Client: The target is a ribosomal protein eL8/eL30/eS12/Gadd45 domain-containing protein from Bacillota.

Target sequence: MGLARKAGRLKVGAAACRQALARGEARLVVLACDGSDRTQRTFQELAARAGVPVLCPAGKKQLGHRLGCDEVAVTVITDPSLARAVRQTAPGAGASKTRG

Starting minibinder: DEDEEELRKLIKELLKRLKELRQRKSSSTSSDTYEREFTELIIEIIKKLDKWIRRRKKKKKKK

In silico complex, binder last:
């Protein structure tokens, strides 16, 4: 029953991201790789409950760099097509045949 | 409607950028270079979406 497909495409910050996961709006969680252990566990558990994949591509400073914030620990992509494409593009996704 | 169209065009552009990066992974890009390019693209995606959201807030205020 998730009919809010066009509601915002990005959530930034822990409160907004928890809300998106609780509402079934989340399609991909992007976590800072150097975030606190608590933040990492919280969002990995929330994402696992919701069936939403998690990426940790960069640290908090890189994620917040162009947003005008010092640091951003977590964001959520709510657009399904964008989330799928990001996941397919991520390092390690559908990776090398020779090593596996 | 026009806000939706603008966002749709933005999403389309971002999807195209991701597809192009995936195609380079298959071709000749080293894994270190690929990881850097992916990280920069993720940051750009987040920036562009946040900018769109902020612009929409401004439009509401103007009316």
């Amino acid at each position: 029953m998730g009919l809010a497909r066009k509601a915002g495409r990005l959530k930034v910050g822990a409160a907004a991201c928890r809300q998106a996961l609780a509402r079934g709006e989340a399609r991909l969680v992007v976590l800072a790789c150097d975030g606190s252990d608590r933040t990492q566990r919280t969002f990995q558990e929330l994402a696992a409950r919701a069936g939403v994949p998690v990426l940790c591509p960069a640290g908090k400073k890189q994620l917040g760099h162009r947003l005008g914030c010092d640091e951003v620990a977590v964001t959520v992509i709510t657009d399904p097509s964008l989330a799928r494409a990001v996941r397919q593009t991520a390092p390690g996704a559908g990776a090398s045949k020779t090593r596996g | 409607d026009e806000d939706e169209e603008e966002l749709r065009k933005l999403i389309k552009e971002l999807l195209k950028r991701l597809k192009e990066l995936r195609q380079r992974k298959s071709s000749s890009t080293s894994s270190d270079t690929y990881e850097r390019e992916f990280t920069e693209l993720i940051i750009e995606i987040i920036k562009k979406l946040d900018k769109w959201i902020r612009r929409r807030k401004k439009k509401k205020k103007k009316k």

Consultant: Every structure and outcome here reflects how a prediction model sees the interface, and none is a laboratory measurement.

Client: With the starting binder as the baseline, what happens with lysine in place of Leu7, phenylalanine in place of Leu14 and valine in place of Thr39?

Consultant: Computed binding goes down, so the baseline stays. In the binder's first helix, Lys7 trades contact with target Arg9 for a hydrogen bond to target Ala7's backbone, and Phe14 only grazes target Leu82. In the second helix, Val39 touches target Pro57 and Ala58 but lacks the hydroxyl that bonded to Pro57's backbone. Binder Asp50 and Arg54 also lose target Leu67. No single mutation can be blamed.

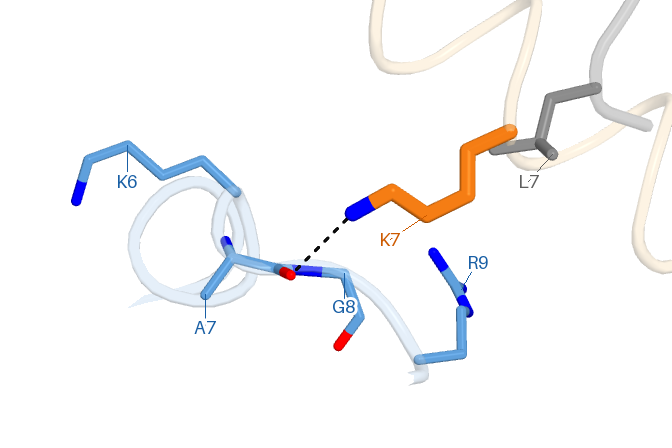
Lysine in place of Leu7 near target Lys6, Ala7, Gly8 and Arg9, with the old side chain gray, the new one orange and the target's residues blue. Each close-up shows one of several predicted models, with close polar atoms joined by dashes; only those that persist from model to model count as bonds in the text.

Client: What about glutamate in place of Leu18, arginine in place of Tyr34 and tryptophan in place of Phe38?

Consultant: This mutant is predicted to bind far more weakly and is dropped. The original residues cover a largely nonpolar target patch: Leu18 meets Ala85, Val86 and Thr89, Tyr34 meets Thr89 and Pro91, and Phe38 spans Leu55 to Pro91. Added charge and bulk plausibly disrupt that fit, but the mutant has no reliable modelled placement to show how.

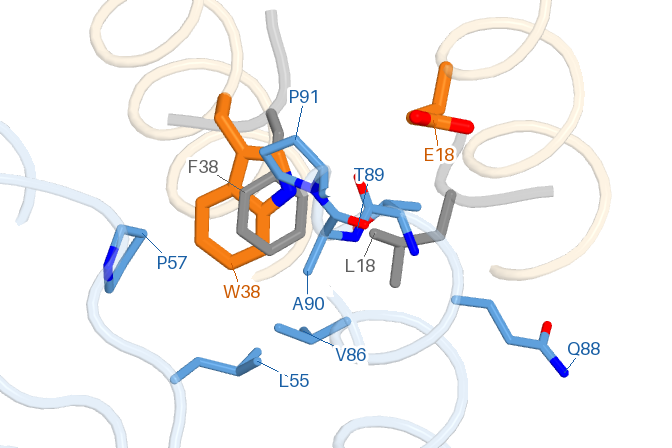
Tryptophan in place of Phe38 and glutamate in place of Leu18, near target Leu55, Val86, Thr89 and Pro91.

Client: And leucine in place of Ile43, in the second helix?

Consultant: That is predicted to be helpful, and the mutant becomes the baseline. Isoleucine touches target Gln62 and Arg66. Leucine keeps both and reaches Ala58 and Leu63, while binder Glu40 gains a salt bridge to Arg66. Branching farther from the backbone probably lets leucine fill this spot better.

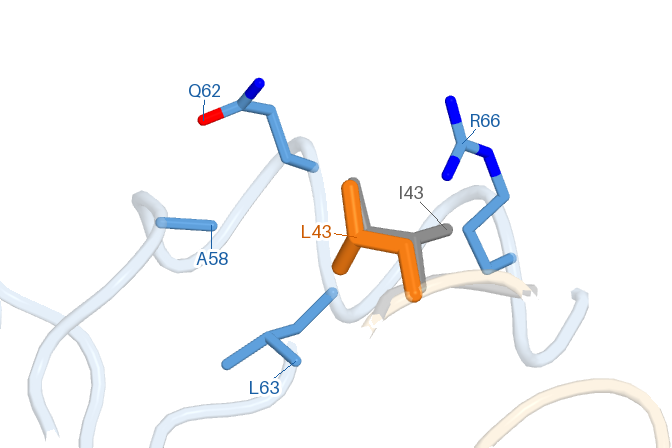
Leucine in place of Ile43, with target Ala58, Gln62, Leu63 and Arg66.

Client: How does glutamate in place of Lys47 fare?

Consultant: It is predicted to be neutral and is not kept. Both side chains lie against target Arg66, and glutamate adds a salt bridge. An exposed charge pair may gain little over contact with water.

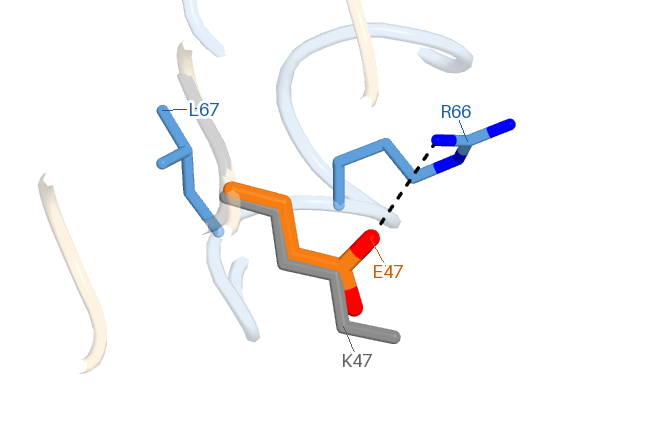
Glutamate in place of Lys47, with target Arg66 and Leu67.

Client: What about aspartate in place of Leu43?

Consultant: Computed binding falls steeply, so leucine stays. Aspartate forms a salt bridge with target Arg66 but gives up Ala58, Gln62 and Leu63. Farther away, binder Leu14, Arg22 and Phe38 lose their snug contacts with target Leu82, Thr89 and Leu55, respectively. A charge pair seems a poor substitute for nonpolar bulk here.

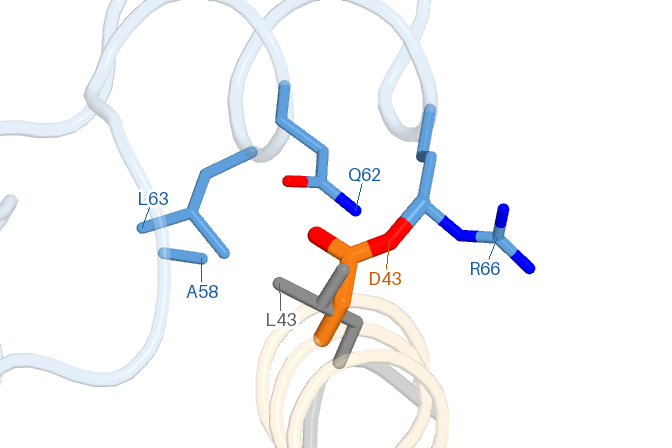
Aspartate in place of Leu43, with target Ala58, Gln62, Leu63 and Arg66.

Client: Suppose the binder has proline in place of Leu14, lysine in place of Ile45 and threonine in place of Asp50.

Consultant: The combination is predicted to be very harmful and is discarded. In the baseline, Leu14 and Ile45 both rest against target Leu82, and Asp50 against target Leu67. Proline can break a helix, and lysine brings charge to a greasy contact. Either could matter, but the model finds no dependable arrangement for this complex.

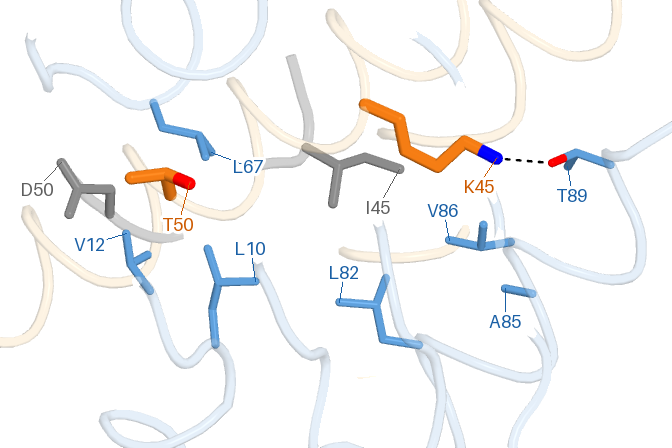
Threonine in place of Asp50 and lysine in place of Ile45, with target residues including Leu10, Leu67 and Leu82.

Client: What does leucine in place of Ile46 do?

Consultant: It is predicted to be harmless, with no gain, so isoleucine stays. Isoleucine sits against target Leu10, Val30 and Leu67. Leucine brushes those along with Leu63, Thr75 and Ile77. Broader but lighter contact may balance out.

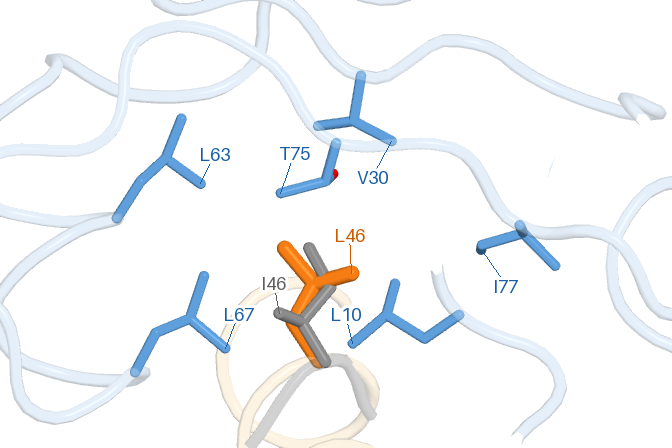
Leucine in place of Ile46, with target Leu10, Val30, Leu63, Leu67, Thr75 and Ile77.

Client: And valine in place of Ile53?

Consultant: Computed binding hardly moves, and the baseline stands. Isoleucine contacts target Gly8 and Leu10, whereas the shorter valine just skims Leu10. The extra reach appears to contribute little.

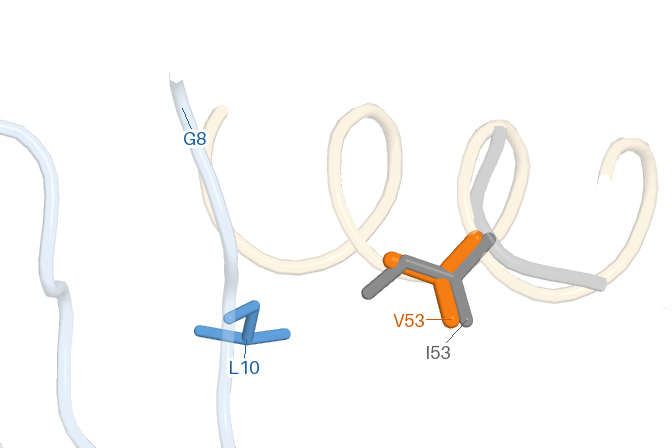
Valine in place of Ile53, with target Gly8 and Leu10.

Client: What about methionine in place of Leu7, arginine in place of Glu35 and valine in place of Ile42?

Consultant: This mutant is predicted to bind more tightly, and all three mutations enter the baseline. Flexible Met7 keeps target Arg9 and adds Gly8. Arg35 lies against target Pro91, as glutamate does. Val42 exchanges firm contact with target Val86 for light touches on Val30, Pro57 and Val86, and binder Ile53 loses target Leu10. These mixed shifts do not reveal which mutation helps.

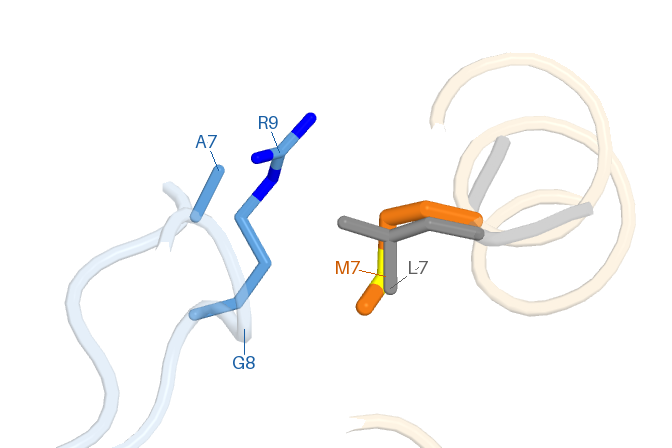
Methionine in place of Leu7, with target Ala7, Gly8 and Arg9.

Client: How does isoleucine in place of Phe38 fare?

Consultant: It is predicted to be strongly deleterious and is left out. The phenylalanine ring touches target Leu55, Val86, Thr89, Ala90 and Pro91, but isoleucine keeps only Thr89 and Ala90. Binder Tyr34 and Arg35 lose target Pro91, and binder Leu43 loses target Gln62. New contacts from binder Ile11 to target Asp79 and binder Val42 to target Leu55 apparently cannot compensate.

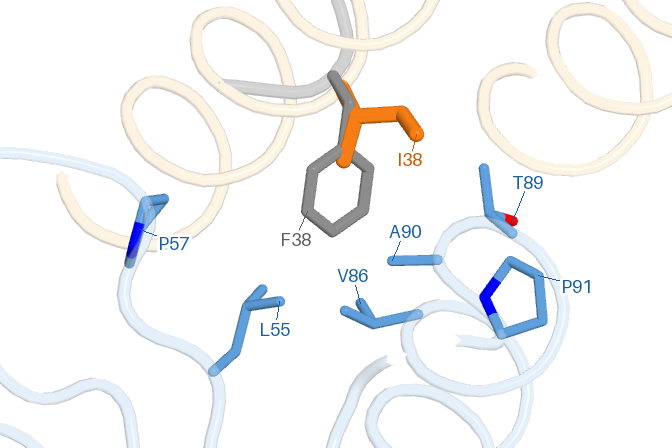
Isoleucine in place of Phe38, with target Leu55, Pro57, Val86, Thr89, Ala90 and Pro91.

Client: And methionine in place of Phe38?

Consultant: Computed binding goes down, though less than with isoleucine, so phenylalanine remains. Methionine holds target Val86, Thr89 and Ala90 but misses Leu55 and Pro91, and binder Leu43 again loses target Gln62. A long, flexible chain seems to replace only part of the ring's broad surface.

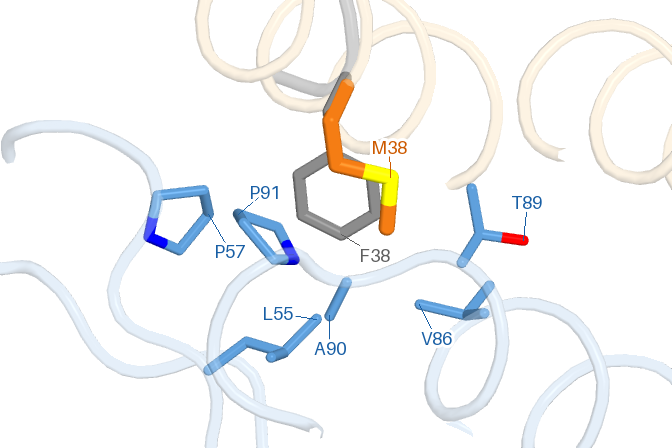
Methionine in place of Phe38, with target Leu55, Pro57, Val86, Thr89, Ala90 and Pro91.

Client: What happens with histidine in place of Tyr34, leucine in place of Ile46 and glutamate in place of Lys47?

Consultant: Together they are predicted to be neutral, and none is adopted. His34 preserves the hydrogen bond to target Thr89's backbone and the contact with Pro91, though it no longer nestles against Thr89. Leu46 shifts from target Leu10, Val30 and Leu67 to Ile77, and Glu47 pairs with target Arg66. Histidine may be tolerated because it still offers a ring and a hydrogen bond donor.

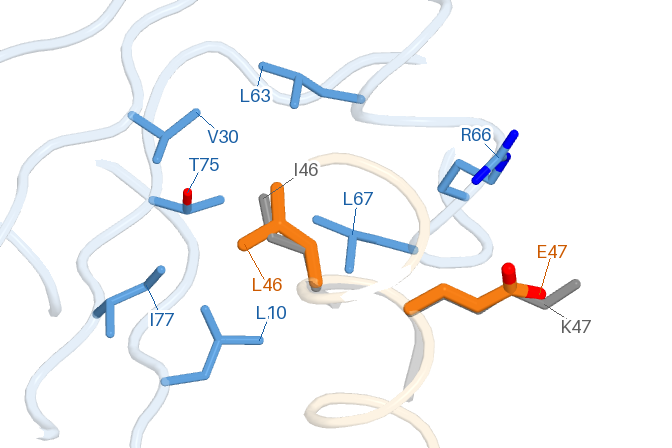
Leucine in place of Ile46 and glutamate in place of Lys47, with target residues including Leu10, Arg66, Leu67 and Ile77.

Client: What about arginine in place of Lys60?

Consultant: Computed binding is essentially unchanged, as is the baseline. This position lies near the end of the second helix, and neither positive side chain makes lasting contact with the target.

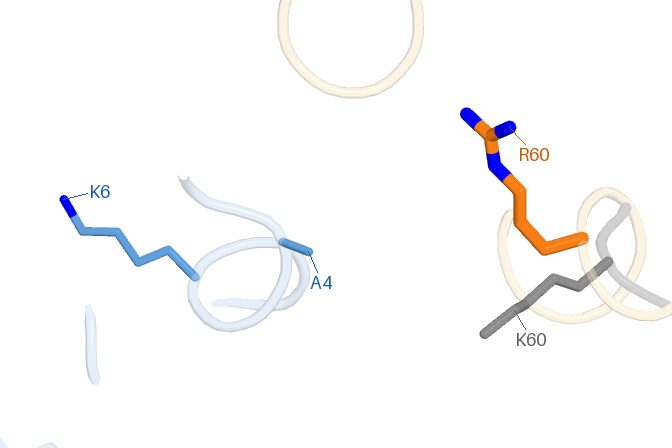
Arginine in place of Lys60, with target Ala4 and Lys6.

Client: And methionine in place of Asp50, lysine in place of Ile53 and arginine in place of Lys60?

Consultant: This set is predicted to be harmful and is not kept. Met50 retains target Leu67 and adds Leu10. Lys53 swaps contact with target Gly8 for a hydrogen bond to Leu10's backbone, while binder Met7 and Trp52 lose target Gly8 and Ala7, respectively. Arg60 stays clear of the target and is predicted to be neutral alone, so the cause probably lies at 50, 53 or both.

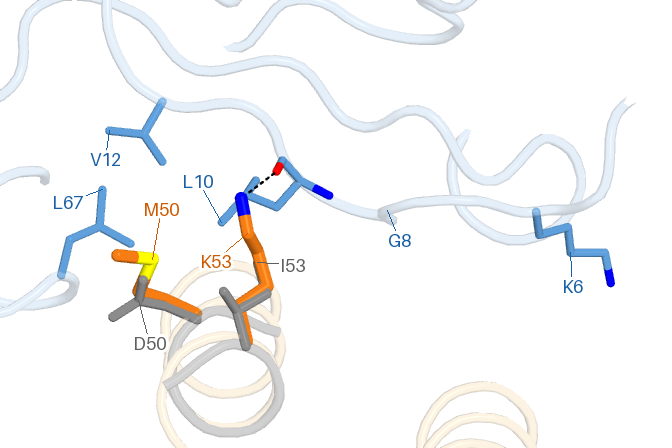
Methionine in place of Asp50 and lysine in place of Ile53, with target Lys6, Gly8, Leu10, Val12 and Leu67.

Client: What does glutamate in place of Lys47 do alone on the present baseline?

Consultant: Again it is predicted to be neutral, so lysine stays. Glutamate keeps the contact with target Arg66 and adds the salt bridge, which may be redundant because binder Glu40 already pairs with that arginine.

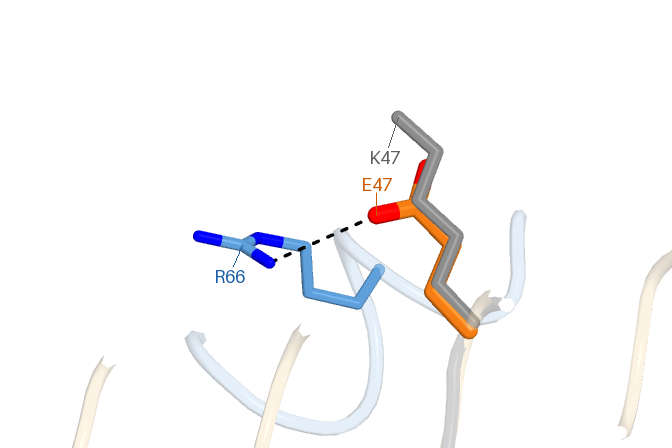
Glutamate in place of Lys47, with target Arg66.

Client: And leucine in place of Ile46 alone on this baseline?

Consultant: Computed binding holds steady, and isoleucine is retained. Leucine leaves target Leu10, Val30 and Leu67 for Ile77. This nonpolar patch seems to accept either shape.

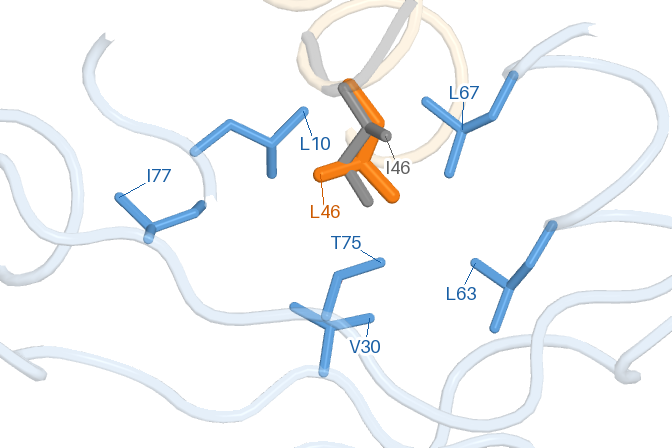
Leucine in place of Ile46, with target Leu10, Val30, Leu63, Leu67, Thr75 and Ile77.

Client: What about aspartate in place of Glu44?

Consultant: That is predicted to make no real difference and is not adopted. Both acidic side chains only brush target Arg66, so shortening this one probably costs little.

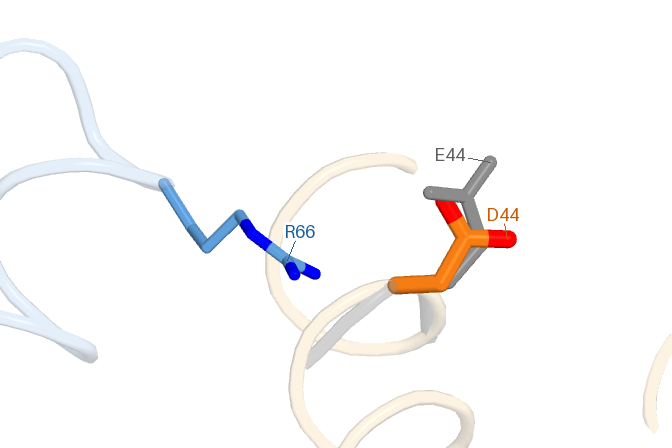
Aspartate in place of Glu44, with target Arg66.

Client: Which design comes out best overall?

Consultant: The one with methionine in place of Leu7, arginine in place of Glu35, valine in place of Ile42 and leucine in place of Ile43. It is predicted to bind far more tightly than the starting binder, and its interface is modelled with confidence.

Its sequence: DEDEEEMRKLIKELLKRLKELRQRKSSSTSSDTYRREFTELVLEIIKKLDKWIRRRKKKKKKK

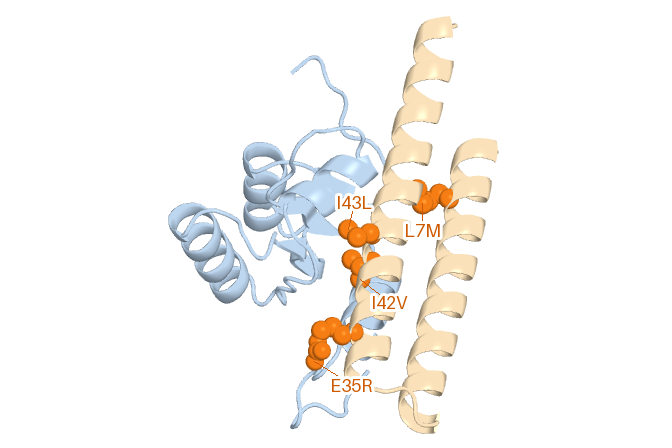
The whole final complex, with the target pale blue, the binder pale orange and the side chains that differ from the start as orange spheres.

Client: So what does this target want from a binder?

Consultant: The predictions favor well-fitted nonpolar side chains. The clearest cases are phenylalanine at binder position 38, reaching target Leu55, Val86 and Pro91, and leucine at 43, against target Ala58, Gln62, Leu63 and Arg66. Position 46 takes isoleucine or leucine, and 53 isoleucine or valine.

On evidence from combined mutations only, they also favor keeping binder Leu14, Leu18 and Ile45 against the target helix bearing Leu82 and Val86, a hydrogen-bonding ring at 34, and Thr39 by target Pro57. Binder Met7, Arg35 and Val42 are supported as a group.

They argue against smaller, nonaromatic residues at 38 and aspartate at 43 and, less directly, against proline within a helix or charges at nonpolar contacts. An extra salt bridge from position 47 to target Arg66 brings no predicted gain, nor do conservative swaps at 44 and 60.